# Fitting a helix against a SnoaL-like domain

The site on this SnoaL-like domain-containing protein from Ktedonobacterales poses a mixed chemical problem. Methionines, aliphatic side chains and aromatic rings lie among amides and glutamates, so a binder must cover the greasy surface without stranding the polar groups beside it.

The target sequence: MVSQKVIRAAIEAYFSANNALDVEGFVNAFAPDASMYNVAEISPITGHEAIRQVARQMLLPCEETAVTMDKIFITGNGAAIFYSGHLTAKNGRTAQVEGIDVFEVNDEGKIQSIRLYFGPNPAVAALYEEAAK

The starting design, an 82-residue minibinder: GLEDLAEELRKLARRVDDAFKGGITAESFRKAYRIFEEFKAVYKEFVGRVRPEDKALYEEIKELFLRLQALMSVKSNLVDLN

Predicted structure:
């Protein structure tokens, strides 16, 4: 079982990379065999190569991502985070975001799994439509 | 041949991308999802035929698969599929 300080640091690395639009930093917050689960459960995204593609889909259209962790709950090796903020696309349009991320952190201080709870979000969908290309 | 499967996969990837040109909605997502299911079936056959000398082609097509998987995952969260 890892300390709460280690769990918090892992989650902070994830959100910091997101807010810096740092694709490799995002990927490096995860264990090499980590899985991402979205709400629709199309299938888990597993491993750094796959996670990098998710980061590219999320971050490359944006010129700014500015999210804050509003509430943090840590139990065992896991944490639930309520976040809020905004995304700004490269065309300057912005959308508000909020959601809950549920993390499991491994003994090496890397994210082993994340479950994403947000959406539907038509404003973000519209933002990504206009930024597509 | 393997090159024919790769070209079919490139066309399917373009069709997934094209499905979203009119917007990211439940309707466009369901259309893209059906095309991506077809992509995965052809991809499985492609992977089963890859030999070591085909490494560059394999890496190209794998990147298409991983990109489409990520695209479908991210966009599924944005639409109401109920």
């Amino acid at each position: 079982m890892v300390s709460q300080k280690v769990i918090r640091a892992a989650i902070e690395a994830y959100f910091s990379a997101n807010n810096a639009l740092d694709v490799e930093g995002f990927v490096n917050a995860f264990a090499p065999d980590a899985s991402m689960y979205n709400v629709a459960e199309i299938s888990p995204i597993t491993g750094h190569e796959a996670i990098r593609q998710v980061a590219r889909q999320m971050l490359l259209p944006c010129e700014e991502t500015a999210v804050t962790m509003d509430k943090i709950f840590i139990t065992g090796n896991g944490a639930a985070i309520f976040y809020s903020g905004h995304l700004t696309a490269k065309n300057g349009r912005t959308a508000q975001v909020e959601g809950i991320d549920v993390f499991e952190v491994n003994d090496e201080g890397k994210i082993q799994s994340i479950r994403l709870y947000f959406g539907p979000n038509p404003a973000v969908a519209a933002l990504y439509e206009e930024a597509a290309k | 041949g393997l090159e024919d499967l790769a070209e079919e996969l490139r066309k399917l990837a373009r069709r997934v991308d094209d499905a979203f040109k009119g917007g990211i909605t439940a309707e466009s997502f369901r259309k893209a999802y059906r095309i991506f299911e077809e992509f995965k079936a052809v991809y499985k056959e492609f992977v089963g035929r890859v030999r070591p000398e085909d490494k560059a082609l394999y890496e190209e097509i794998k990147e298409l698969f991983l990109r489409l998987q990520a695209l479908m995952s991210v966009k599924s969260n944005l639409v109401d599929l109920n």

Every structure and outcome here is computed rather than measured, so each effect on binding is at best a plausible guess.

The binder works mainly through its third helix. At one end, its K62 forms a salt bridge with target E49. In the middle, its A70 and V74 meet target Q53, V54 and M58, while its S73, S76 and N77 hydrogen-bond to target N38. At the far end, its L78 lies against target V124, A125 and Y128, and its I24 reaches the same area from a loop. Substitutions always refer to the binder, and each step is made on the running best and compared with it.

## The two ends of the binding helix

Step 1, Y33E+K62L+L78A, is predicted to impair binding severely. Binder Y33 gives up a ring that rests on target I42, K62 loses the charge that pairs with target E49, and L78 loses most of the side chain covering target V124, A125 and Y128. Any of these could matter, and the variant has no reliable placement to help separate them.

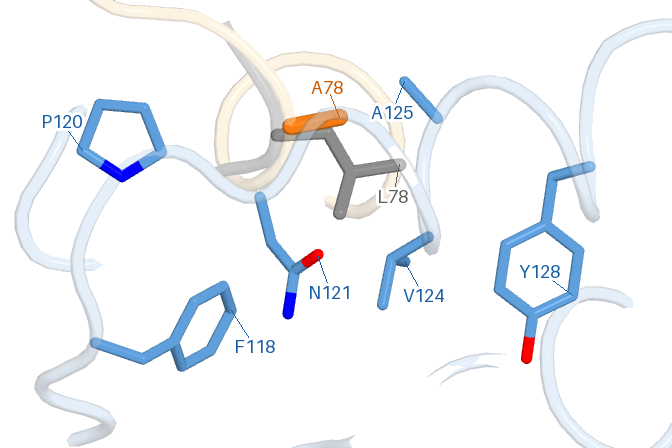
L78A beside target N121, V124, A125 and Y128, with the old side chain gray, the new one orange and target residues blue. Throughout, dashed lines are the polar contacts of just the one model drawn; the text follows the consensus of the predictions, so the two can differ.

Step 2, K62L+V79T+L81I, comes out far behind in the prediction, with no trustworthy binding arrangement. In the starting design, V79 only grazes target P120 and L81 has no stable contact. That makes the lost salt bridge to target E49 the natural suspect, though K62L is not tested alone.

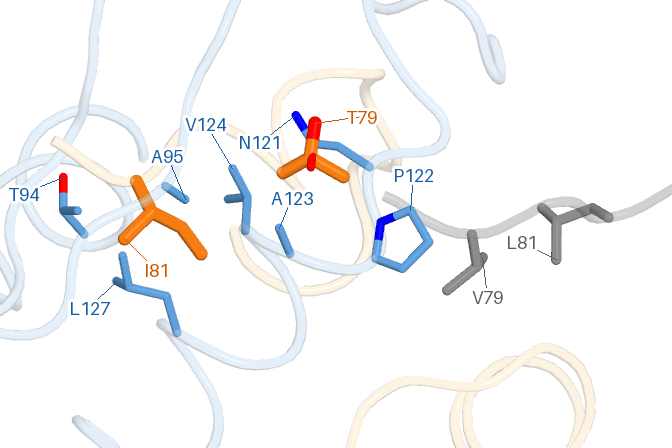
V79T+L81I laid onto the earlier design's pose, near target N121, P122, V124 and L127.

Step 3, F29Q+L66I, gives a much poorer predicted binder. Q29 loses the phenylalanine's faint touch on target I42, while I66 keeps target E49 and A50 and adds Q53. Elsewhere, binder R67 and L71 gain backbone hydrogen bonds to target Q57, V74 trades target M58 for Y128, and L78 loses Y128. These shifts suggest a less favorable seating of the helix, but do not clearly explain so large a drop.

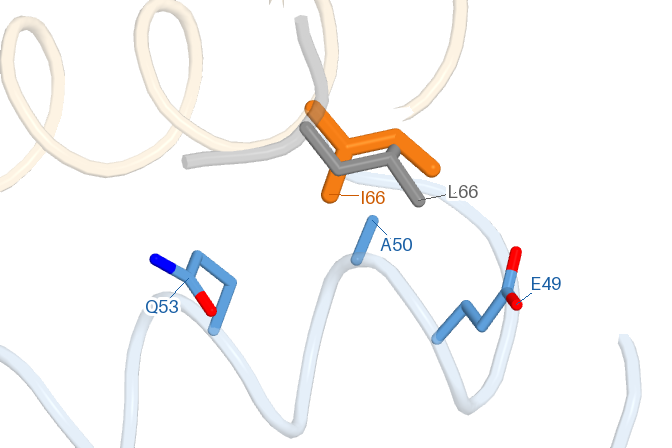
L66I beside target E49, A50 and Q53.

In step 4, R67H+L78I+D80E, predicted affinity decreases sharply and the binder finds no dependable position. R67 only skims target Q53 and Q57, and D80 rests on P120. L78 is more deeply involved, with a backbone hydrogen bond to target N121 as well as its nonpolar contacts. Isoleucine branches next to the backbone and may fit there less well, though its companions could also be responsible.

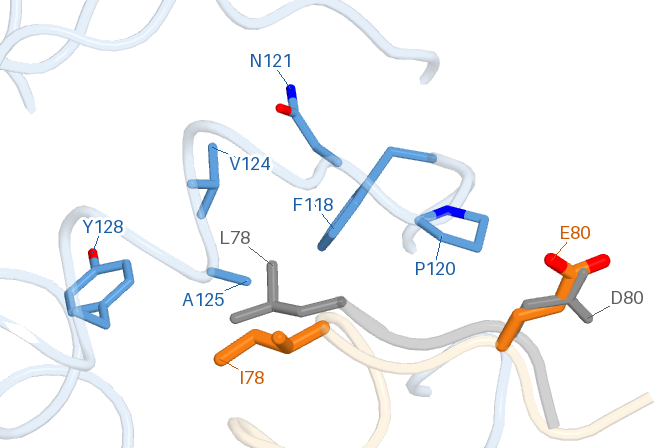
L78I+D80E near target F118, P120, N121, V124, A125 and Y128.

Step 5, L66D+L78I, comes out behind in the prediction. The binder docks differently, with D66 against target T75 and I78 against target F82. In the original arrangement, the aspartate would replace a leucine beside the negative target E49, so repulsion may contribute to the move.

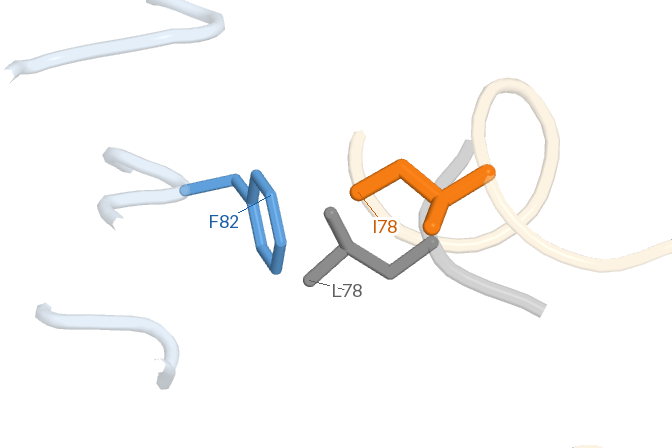
L78I beside target F82, with the old binder laid onto the new pose.

## The Q57 flank and the neighboring surfaces

Step 6, K21R+L71I, is predicted to improve binding, and both substitutions enter the running best. Neither lysine nor arginine at position 21 holds a contact with the target. At 71, the leucine's glancing touch on target Q57 becomes firmer packing with isoleucine. A glutamine has methylene groups that a nonpolar neighbor can cover, so L71I is the likelier contributor.

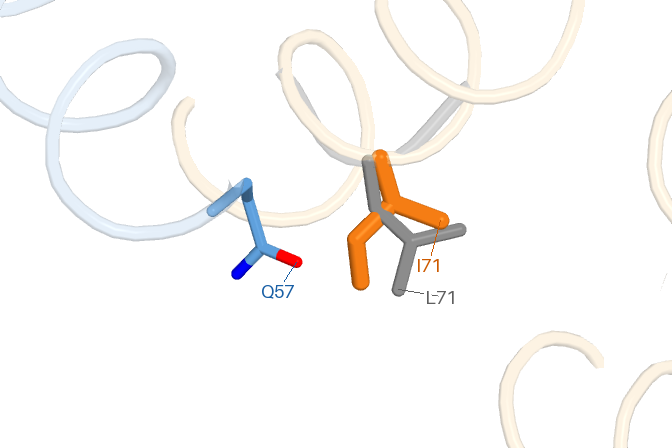
L71I beside target Q57.

With step 7, R67K+A70G+L78G, predicted affinity falls steeply, and no credible complex emerges. R67K keeps the charge at a marginal contact, but the glycines remove both the methyl group facing target Q53 and V54 and the leucine facing V124, A125 and Y128. Glycine also tends to destabilize helices, so packing and shape may suffer together.

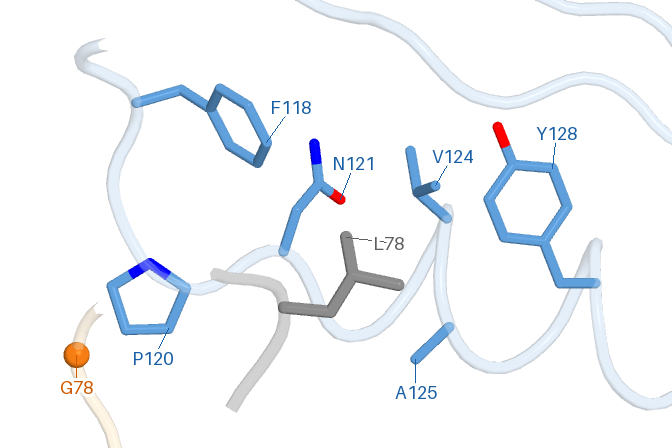
L78G laid onto the earlier design's pose, near target F118, V124, A125 and Y128.

Step 8, I24F+M72N, is a far poorer predicted binder whose placement is uncertain. I24 lies against target A125 and Y128, where a rigid ring may be too bulky. M72 has no lasting target contact, but asparagine is a weak helix former and could act through the binder's own fold.

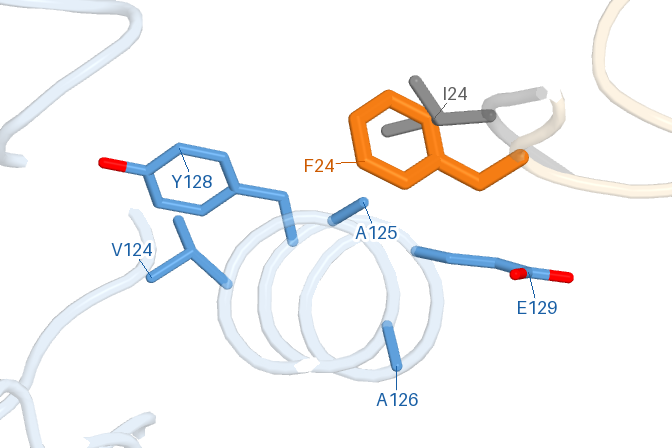
I24F laid onto the earlier design's pose, near target A125, Y128 and E129.

Step 9, E63Q+N77S+L78F, is predicted to impair binding greatly. The binder adopts a different pose, in which S77 hydrogen-bonds to target K71 and neither Q63 nor F78 keeps a regular partner. Gone are E63's light touch on target Q53, N77's contacts with N38 and F118, and L78's nonpolar seat. Because the whole binder moves, this says little about how each new side chain would fit the original site.

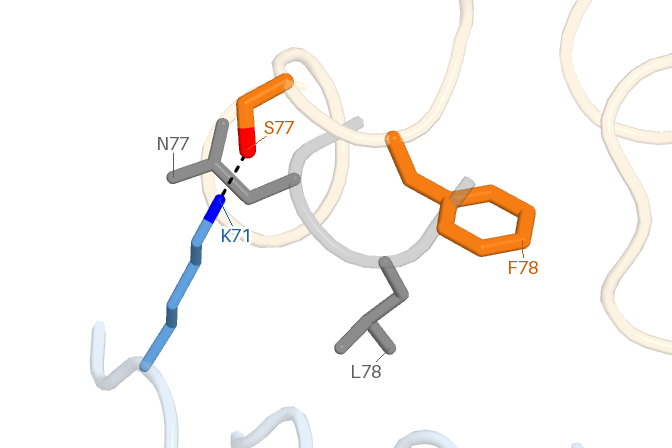
N77S+L78F near target K71, with the old binder laid onto the new pose.

## The surface around M58 and N38

In step 10, E63L+V74A+V79I, predicted affinity decreases. L63 now leans on target E49, and binder K62 loses its salt bridge to that residue. A74 no longer reaches target M58 and only brushes Q57, while position 79 stays marginal beside P120. The loss of either the charge pair or the methionine contact could account for the result.

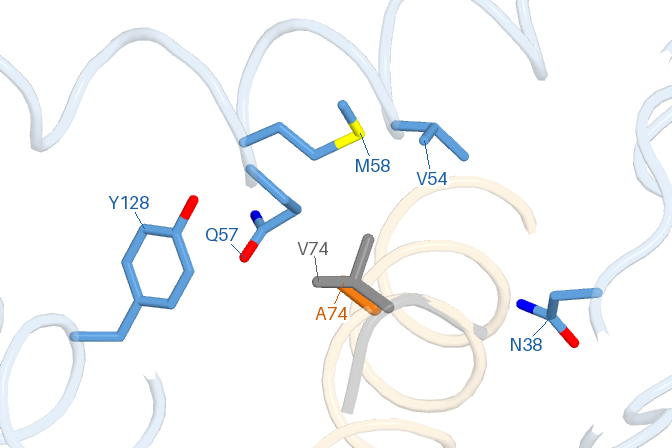
V74A among target N38, V54, Q57, M58 and Y128.

Step 11, K11E+S73F+L78F, comes out ahead in the prediction and becomes the running best. Position 11 stays clear of the target. S73 offered a side-chain hydrogen bond to target N38 and contact with I45. F73 gives up that bond but keeps the backbone one, and spreads across target M36, Y37, N38, I45, V54 and L116, a largely nonpolar surface that a serine cannot cover.

F78 retains target V124, A125 and Y128 and adds F118, although its backbone bond to N121 is not seen here. Binder V74 also gains target Q57. Fuller hydrophobic burial is the likely reason for the gain, but the two rings' shares cannot be separated. L78F also appears in step 9, so its result evidently depends on what accompanies it.

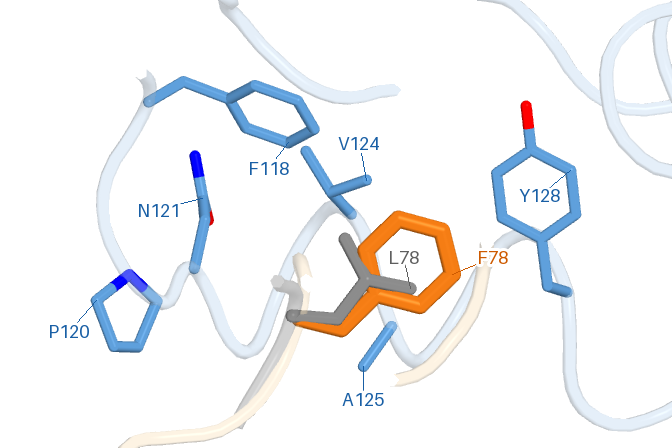
L78F among target F118, N121, V124, A125 and Y128.

Step 12, G23Y+K75M, falls far behind in the prediction and cannot be placed with any certainty. G23 just reaches target E129 and K75 has no consistent partner, so lost contacts explain little. The loop may need glycine's flexibility, or may lack room for a tyrosine.

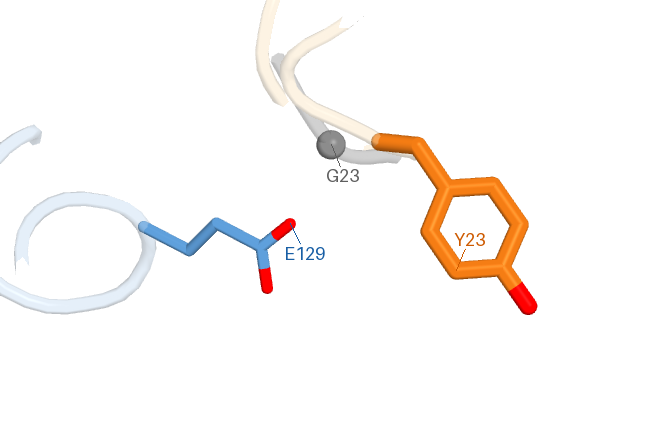
G23Y laid onto the earlier design's pose, beside target E129.

Step 13, M72L+N77Q+D80N, leaves predicted binding essentially unchanged, and the running best stays as it is. L72 picks up a faint contact with target I42, Q77 keeps N38 but lets go of F118, and N80 sits more loosely on P120 than the aspartate does. These small changes may be unimportant or may cancel.

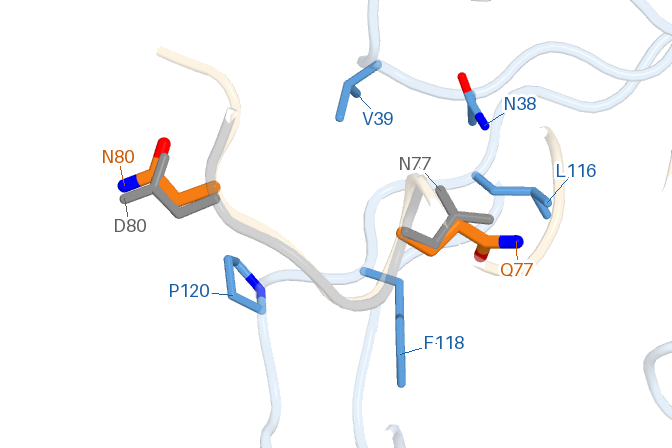
N77Q+D80N near target N38, F118 and P120.

## The rim at A125, Y128 and E129

Step 14, V74I+K75Q, is a poorer predicted binder. I74 adds target V54 to Q57 and M58, and Q75 comes just within reach of A125, Y128 and E129. Binder L66 gains target Q53 and S76 gains I42, but I24 loses Y128. More contact need not mean a better fit: the extra carbon at 74 may nudge the helix, or the lysine's charge may be useful near target E129.

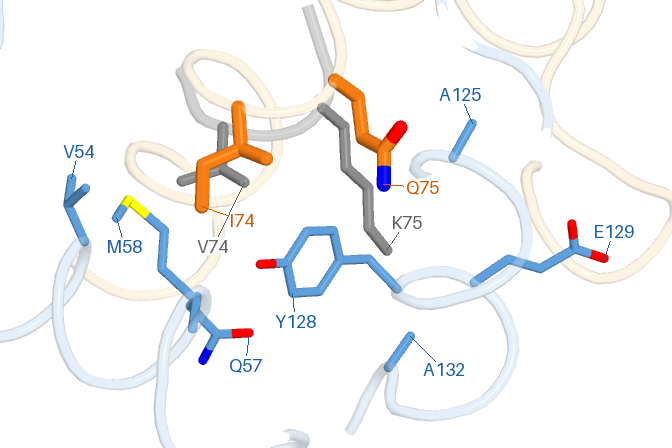
V74I+K75Q near target V54, Q57, M58, Y128 and E129.

With step 15, I24V+N77Q+V79F, predicted affinity increases, and all three substitutions are carried forward. I24 contacts target Y128 and E129, whereas the smaller V24 contacts A125 and E129 and adds a backbone hydrogen bond to E129. F79 replaces a passing touch on target P120 with packing against A125. Q77 again keeps N38 without F118, while binder V74 loses target Q57 and D80 loses P120. Since N77Q also belongs to the neutral step 13, the closer fit around A125 is the more plausible cause.

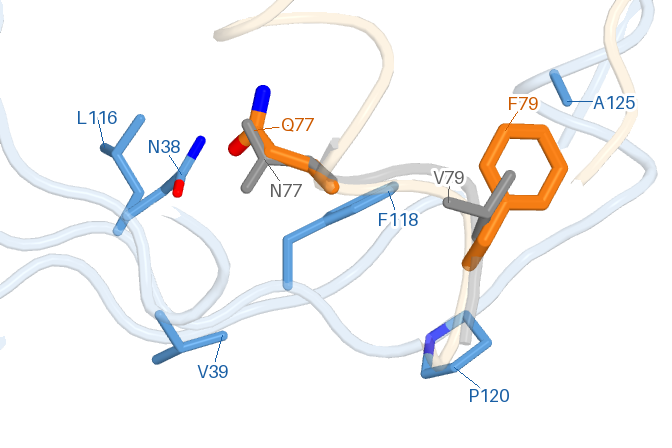
N77Q+V79F near target N38, F118, P120 and A125.

Step 16, V24H+R67Y+K75Y, is predicted to impair binding heavily, leaving no convincing bound arrangement. Histidine replaces the valine fitted against target A125 and E129. The tyrosines replace flexible, positive side chains that only skirt the target, R67 at Q53 and Q57 and K75 at Q57 and Y128. Crowding is a reasonable guess, especially as a ring at 24 also features in step 8.

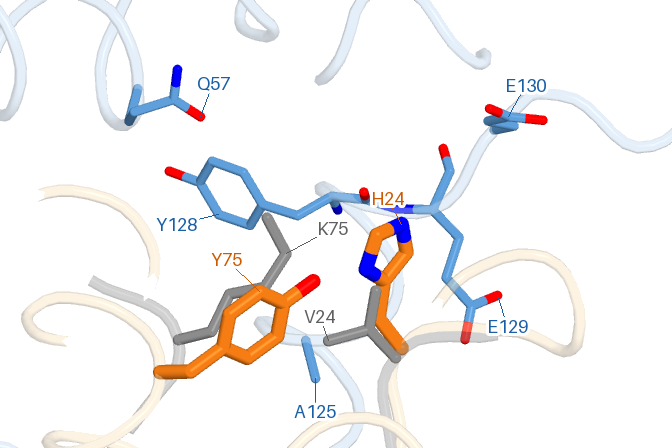
V24H+K75Y laid onto the earlier design's pose, near target Q57, A125, Y128 and E129.

## What the target wants from a binder

The best design overall comes from step 15 and carries K11E+K21R+I24V+L71I+S73F+N77Q+L78F+V79F. It is a far better predicted binder than the start, and its interface is modelled with confidence.

Its sequence: GLEDLAEELRELARRVDDAFRGGVTAESFRKAYRIFEEFKAVYKEFVGRVRPEDKALYEEIKELFLRLQAIMFVKSQFFDLN

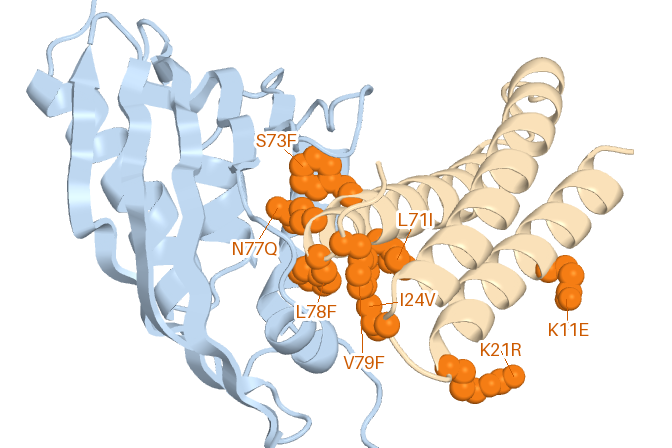
The whole final complex, with the target pale blue, the binder pale orange and the side chains that differ from the start as orange spheres.

The predictions favor a helix anchored by aromatic side chains. Binder F73 covers the target surface from M36 and I45 to V54 and L116, and binder F78 covers target F118, V124, A125 and Y128. In the final model, their backbones also hydrogen-bond to target N38 and N121, respectively. Around them, the favored binder residues are nonpolar and matched to the space: L66 by target E49 and A50, A70 by Q53 and V54, I71 by Q57, V74 by M58, and V24 and F79 by A125. Polar partners complete the fit, with binder K62 pairing with target E49, and binder S76 and Q77 meeting target N38.

The predictions disfavor variants that remove the charge at binder position 62, put an acid or isoleucine at 66, resize V74, or shrink or β-branch the side chain at 78. The same goes for rings at 23 or 24, glycine at 70, and the replacements tried for R67 and K75. Every substitution here is tested in company, so these are leads about each position rather than isolated effects.